# Mutating a minibinder against Katanobacteria adenylate kinase

The target was adenylate kinase from Katanobacteria, an enzyme that transfers phosphate between adenine nucleotides.

Target sequence: MMNRKSFIIIMGPQGSGKSTQASLLADYIGYKFISSGKYLRKLEGEGDPIGVKLSEYWKDGGLVPDELINEIMFSLFEKDVSNGFVIDGFPRNHSQLKVFLSYLNVNDWVLRAVVYLYVSEEECLKRIESRSKIEMRLDESPDSVKKRLSLYHLETEPLIAEYNSRGILKKINAEQSIKNIQSDIHSALGI

Starting 63-residue binder: MDFFDSLDEEEREALRSLLAELGVSVDLFEFMANGTGSDTYKRFFERILRKFAPRLRAARRRR

The site lay mainly on two helical stretches of the target. One carried acidic Glu67, Glu71 and Glu78 beside Phe74 and Ser75, and the other carried Val99, Ser102, Tyr103, Asn105 and Val106. The starting binder faced them chiefly with its fourth helix. All structures and binding outcomes described here were computed by a prediction model, not measured in a laboratory.

## Round 1: R43Y

R43Y made the binder much less likely to bind, by the model. Arg43, in binder helix 4, had formed a salt bridge with target Glu78, and the variant could not be placed reliably on the target. Tyrosine has no positive charge to pair with the carboxylate, which probably explains the loss.

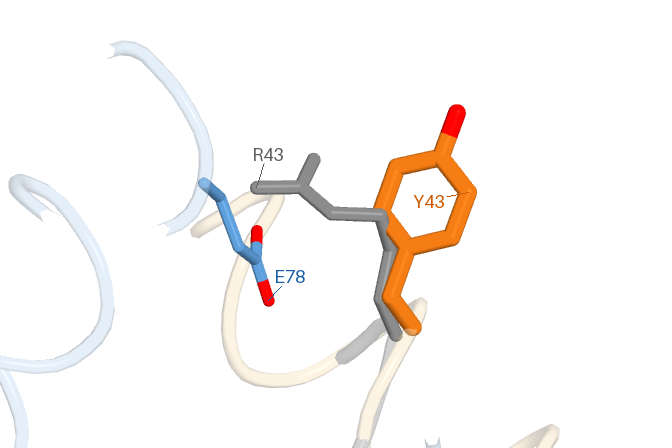
R43Y near target Glu78, with the variant laid onto the earlier pose; the old side chain is gray, the new one orange and target residues blue. Dashes in these pictures mark polar contacts in a single prediction; the description keeps to bonds found in a majority of the models.

## Round 2: R43E

With R43E, predicted binding again became far less likely, and no dependable pose emerged. The mutation replaced the salt bridge with a negative charge near target Glu78, a pairing expected to repel.

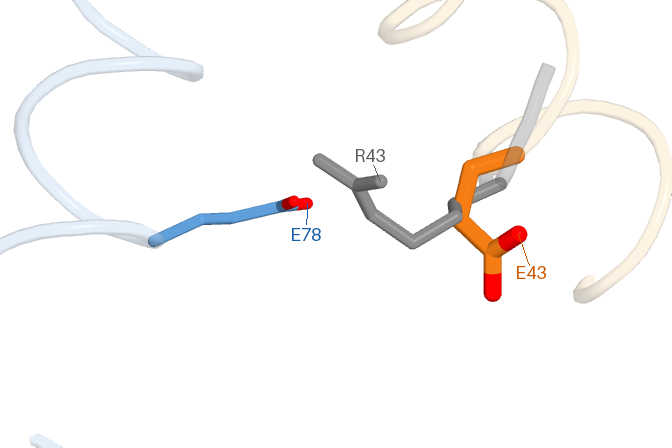
R43E shown with target Glu78.

## Round 3: G23Y + F44W + I48F

The model rated G23Y + F44W + I48F less likely to bind than the starting design. In the binder, Phe44 had rested against target Ser102, Tyr103 and Val106, while loop residue Gly23 grazed Lys98 and Ser102 and Ile48 grazed Val106. The variant's position was uncertain. Three larger side chains may have crowded this patch, but none could be blamed individually.

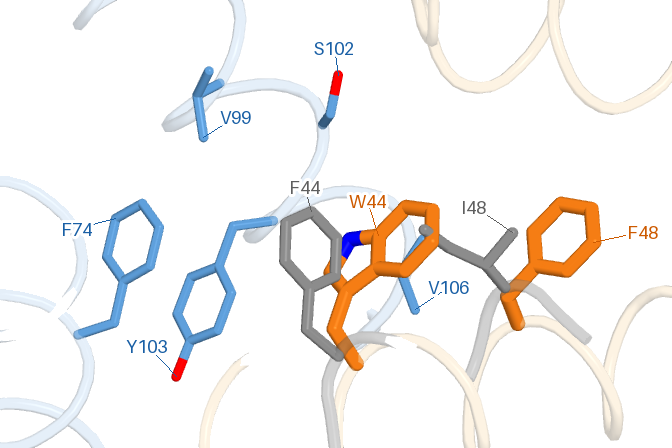
F44W + I48F with target Phe74, Val99, Ser102, Tyr103 and Val106.

## Round 4: V24Q + T40V + R43K

V24Q + T40V + R43K left the binder much less likely to bind in the model, without a trustworthy pose. Binder Val24 had only brushed target Ser102, Thr40 had lain against Phe74 and Ser75, and Arg43 had paired with Glu78. Lysine keeps the charge but has less reach and fewer hydrogen-bond donors than arginine. Its effect could not be separated from those of the other mutations.

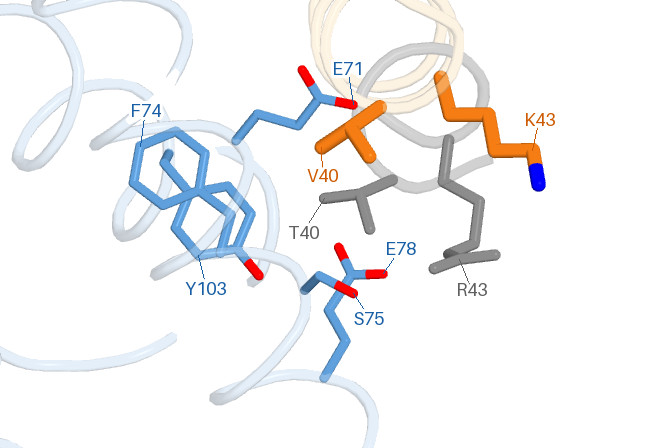
T40V + R43K with target Glu71, Phe74, Ser75, Glu78 and Tyr103.

## Round 5: Y41L

Y41L sharply lowered the predicted likelihood of binding. Tyr41, in binder helix 4, had hydrogen-bonded to the backbone of target Glu67 and leaned on Glu71. The model found no convincing arrangement with leucine, which lacks both the hydroxyl and the flat ring. Either feature may have mattered.

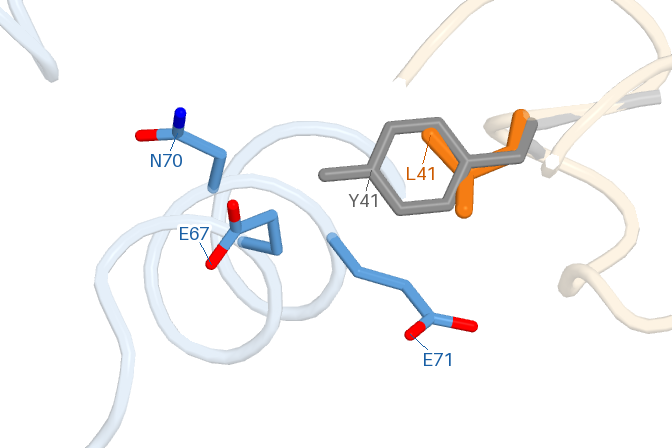
Y41L laid onto the earlier pose, near target Glu67, Asn70 and Glu71.

## Round 6: S38F + R43N + K51F

By the model, S38F + R43N + K51F was far less likely to bind, and its placement was unresolved. Binder Ser38, in a loop, had hydrogen-bonded to target Glu71, Arg43 had paired with Glu78, and Lys51 had hydrogen-bonded to Asn105. Phenylalanine side chains cannot make such bonds, and asparagine is short and neutral. The earlier Arg43 results suggested that losing that charge could alone have sufficed.

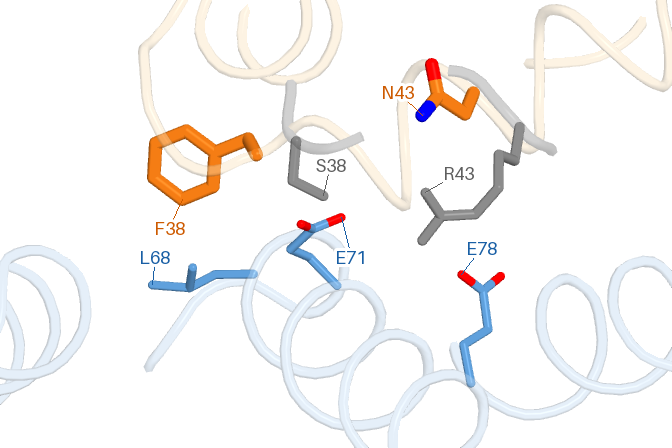
S38F + R43N with target Leu68, Glu71 and Glu78.

## Round 7: V24T

V24T made binding less likely in the prediction. Val24, in the binder loop after helix 2, had made only marginal contact with target Ser102, yet the similarly sized but more polar threonine gave no reliable complex. The contacts did not explain this result.

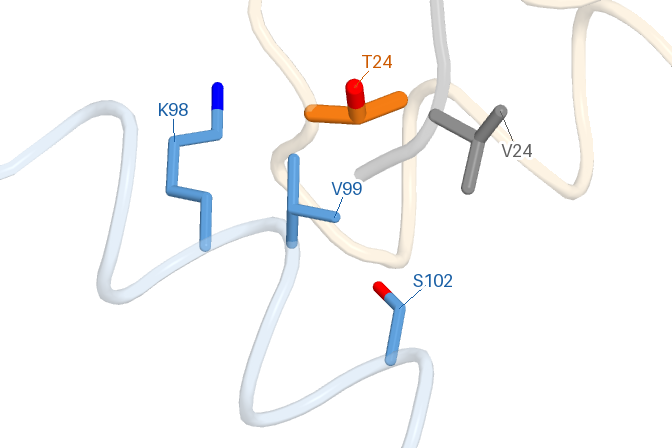
V24T laid onto the earlier pose, near target Lys98, Val99 and Ser102.

## Round 8: F44L

The F44L variant was less likely to bind, according to the model. Binder Leu44 kept the contacts with target Tyr103 and Val106 but lost that with Ser102. Elsewhere, the backbone hydrogen bond from binder Leu22 moved from target Ser102 to Asn105, and the Gly23 backbone bonded to Ser102 instead. Binder Phe31 gained contact with target Glu67, while Tyr41 lost its hydrogen bond there. The short, branched leucine may have fitted this patch less well than the ring.

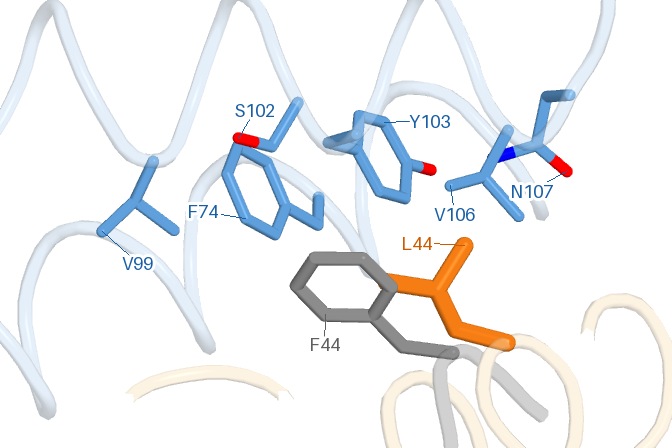
F44L with target Phe74, Val99, Ser102, Tyr103, Val106 and Asn107.

## Round 9: K51T

After K51T, the model judged binding much less likely and could not settle on a pose. Lys51, in binder helix 4, had lain across target Val106 and hydrogen-bonded to Asn105. Threonine was probably too short to do both, and it also removed a positive charge.

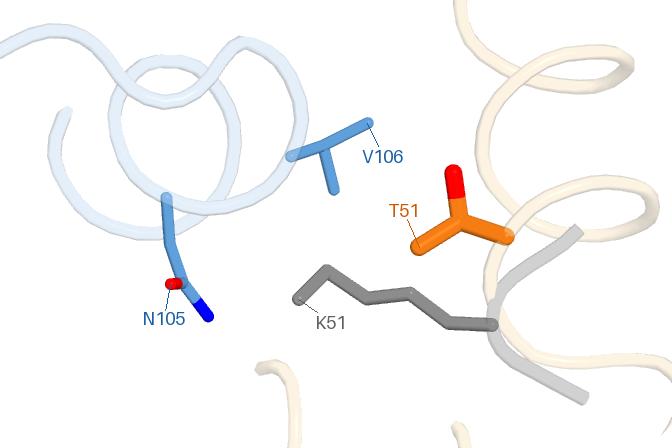
K51T with target Asn105 and Val106.

## Round 10: Y41H

Y41H was much less likely to bind by the model's estimate, with no credible placement. Histidine offers a ring and can form hydrogen bonds, but it is shorter and more polar than tyrosine. Together with Y41L, this suggested that the surface at target Glu67 and Glu71 suited tyrosine's particular size and shape.

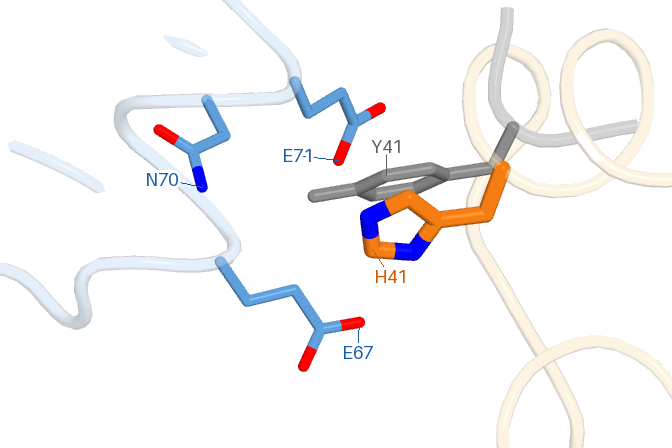
Y41H with target Glu67, Asn70 and Glu71.

## Round 11: F44M

F44M made the binder more likely to bind, by the model, and was carried forward. Binder Met44 touched target Tyr103 and Val106 but no longer Ser102. The surrounding changes matched those of F44L: the Leu22 backbone bonded to Asn105, Gly23 bonded to Ser102, Phe31 met Glu67, and Tyr41 lost its hydrogen bond. The contacts therefore did not explain the opposite outcomes. Flexible, unbranched methionine may have followed the surface more closely than either leucine or phenylalanine.

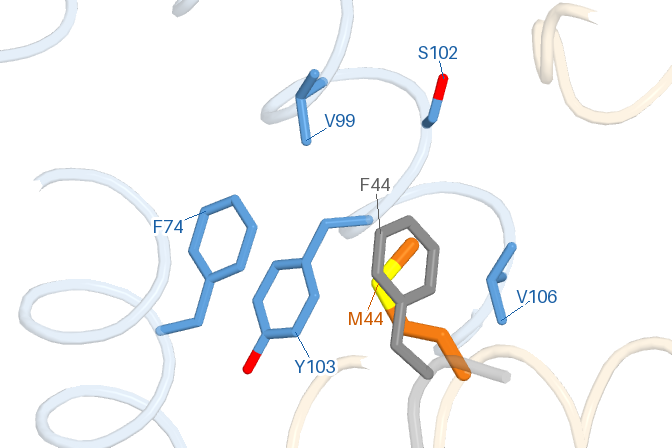
F44M with target Phe74, Val99, Ser102, Tyr103 and Val106.

## Round 12: R47K

R47K left the predicted likelihood of binding about the same as that of the best design so far, and was not retained. Arg47, in binder helix 4, had rested on target Val106 and Asn107 and hydrogen-bonded to Asn107. Lysine gave up the close packing with Asn107 but kept the rest, so either long, basic side chain appeared to serve.

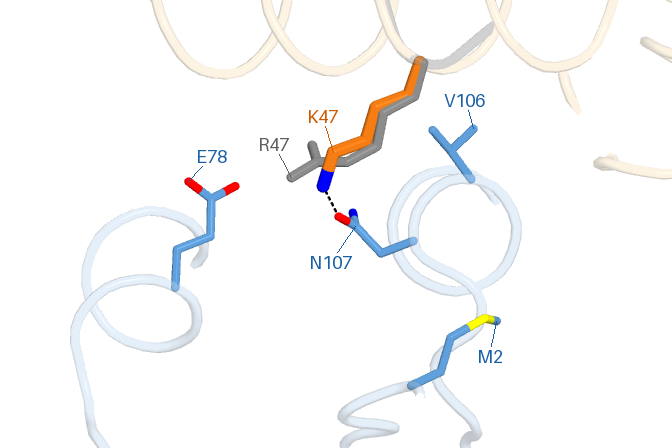
R47K with target Met2, Glu78, Val106 and Asn107.

## Round 13: L22I + Y41P + R43G

The combination L22I + Y41P + R43G was far less likely to bind in the prediction and had no well-defined pose. Leu22, in binder helix 2, had nestled against target Asn105 and Val106, Tyr41 had touched Glu71, and Arg43 had paired with Glu78. Besides removing the ring and the charge, proline and glycine could have destabilized helix 4. The contribution of L22I was unknown.

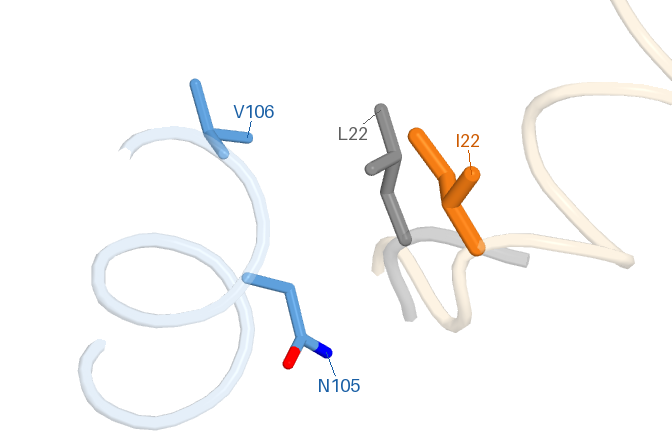
L22I laid onto the earlier pose, near target Asn105 and Val106.

## Round 14: V24N

With V24N, the modelled likelihood of binding fell steeply and the complex became uncertain. Binder Val24 had merely skimmed target Ser102 and Val106, so lost contacts offered little explanation. Since threonine had also fared poorly, the nonpolar valine may have helped hold the binder's own loop in shape.

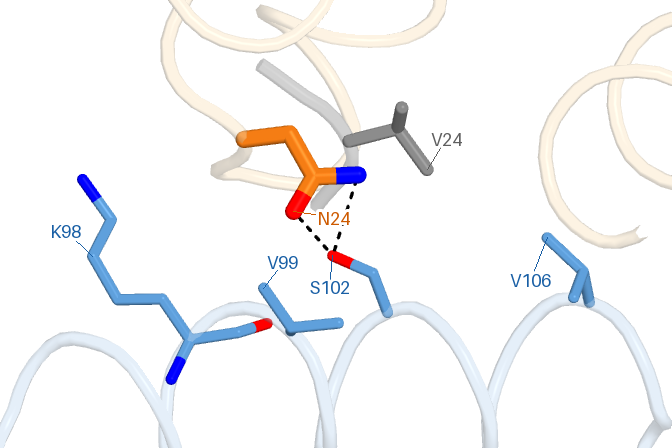
V24N with target Lys98, Val99, Ser102 and Val106.

## Round 15: T40V

T40V was more likely to bind, by the model, and joined F44M in the best design so far. Binder Thr40 had touched target Phe74, and valine reached Ser75 as well. Binder Tyr41 regained its hydrogen bond to the Glu67 backbone, while Phe31 lost contact with Glu67. Exchanging a hydroxyl for a methyl group probably suited the nonpolar Phe74 ring. The result also pointed to V24Q or R43K as the cause in round 4, although that variant still had Phe44.

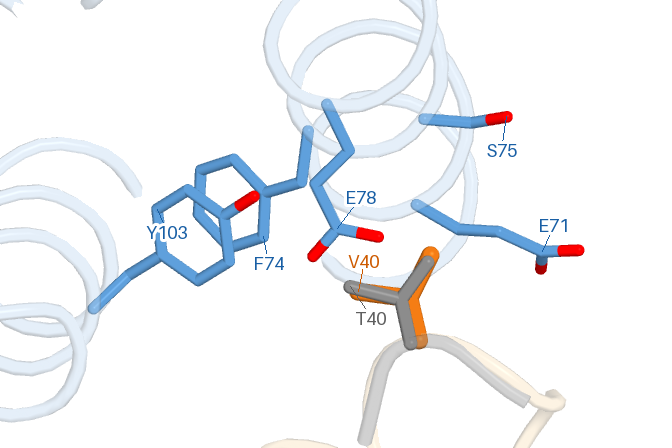
T40V with target Glu71, Phe74, Ser75, Glu78 and Tyr103.

## Round 16: A14V

By the model, A14V was about as likely to bind as the best design so far, and it was not kept. Neither alanine nor valine at this position in binder helix 2 made lasting contact with the target, consistent with the lack of effect.

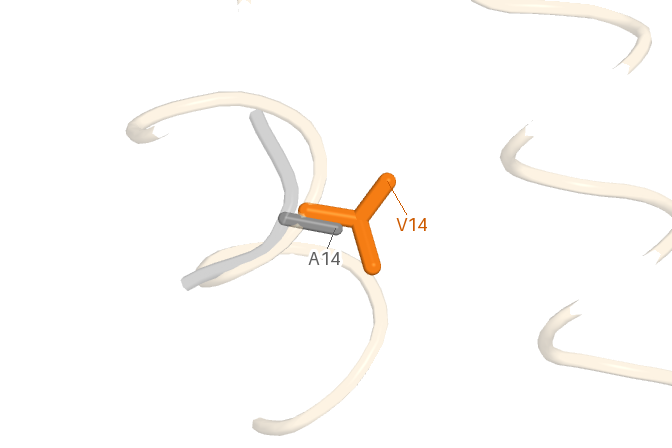
A14V, with no target residue close enough to be drawn.

## Round 17: L22V + Y41H + R43Y

L22V + Y41H + R43Y made predicted binding much less likely, and the variant could not be positioned with confidence. Binder Leu22 had contacted target Asn105 and Val106, Tyr41 had bonded to Glu67, and Arg43 had paired with Glu78. Y41H and R43Y had each caused a large drop alone, so the outcome said little about shortening Leu22.

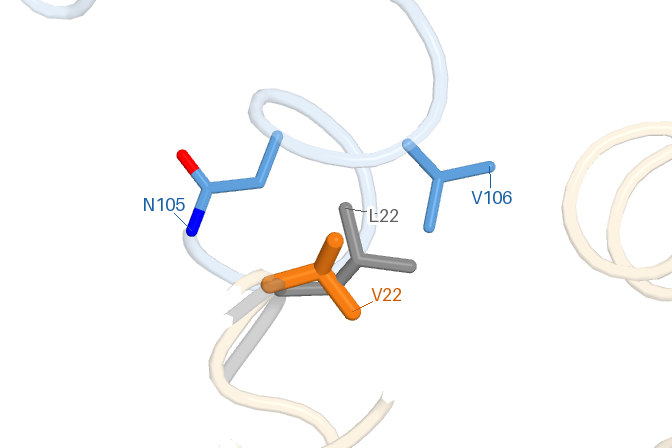
L22V laid onto the earlier pose, near target Asn105 and Val106.

## Round 18: L28F + M32L + R50A

The model found L28F + M32L + R50A more likely to bind, and all three mutations were kept. Phe28, in binder helix 3, lay against target Val99 as leucine had. Binder positions 32 and 50 had no persistent target contact before or after, and Gly23 lost its backbone hydrogen bond to target Ser102. The larger ring may have covered Val99 better, or the other mutations may have steadied the binder, but no variant separated these possibilities.

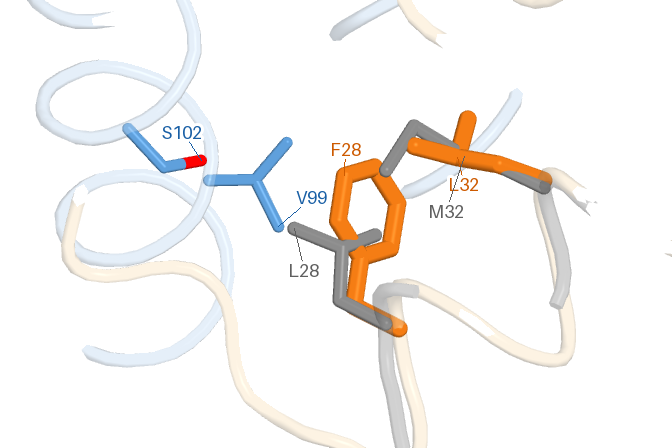
L28F + M32L with target Val99 and Ser102.

## The resulting design

The overall best design carried L28F + M32L + T40V + F44M + R50A. By the model, it was far more likely to bind than the starting design, and its interface was predicted with confidence.

Final binder sequence: MDFFDSLDEEEREALRSLLAELGVSVDFFEFLANGTGSDVYKRMFERILAKFAPRLRAARRRR

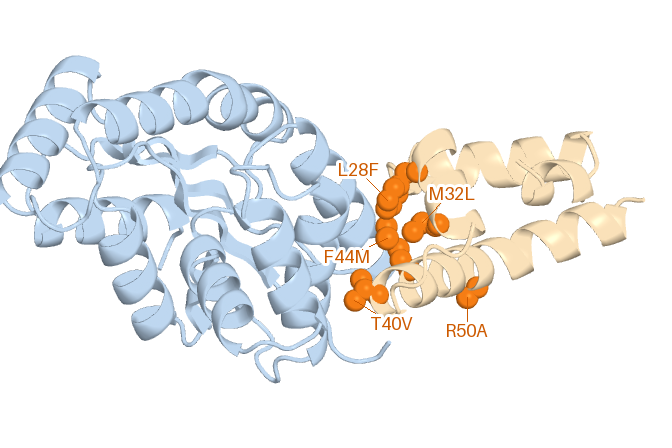
The whole final complex, with the target pale blue, the binder pale orange and side chains that differ from the start as orange spheres.

## What the predictions favored

Binder helix 4 carried most of the interface. Along the target's acidic stretch, the predictions favored Arg43 opposite Glu78 and Tyr41 against Glu67, Glu71 and Phe74. Every variant that replaced either residue fared much worse. Binder Ser38 added a hydrogen bond to Glu71 but was never changed alone.

Nonpolar side chains of the right shape suited the neighboring surface: Val40 against target Phe74 and Ser75, and Met44 against Ser102, Tyr103 and Val106. Binder Leu22 and Ile48 also covered Val106, Phe28 met Val99, and Phe31 met Glu67, although their individual contributions were not isolated.

Long, basic residues were favored at binder positions 47 and 51. In the final model, Arg47 bonded to target Asn107 and paired with Glu78, though lysine had done about as well earlier. Lys51 crossed Val106 and formed a salt bridge with Asp108.

The predictions argued against neutral or acidic residues at binder position 43, leucine or histidine at 41, leucine at 44 and threonine at 51. They also disfavored polar replacements for Val24, despite its slight contact with the target.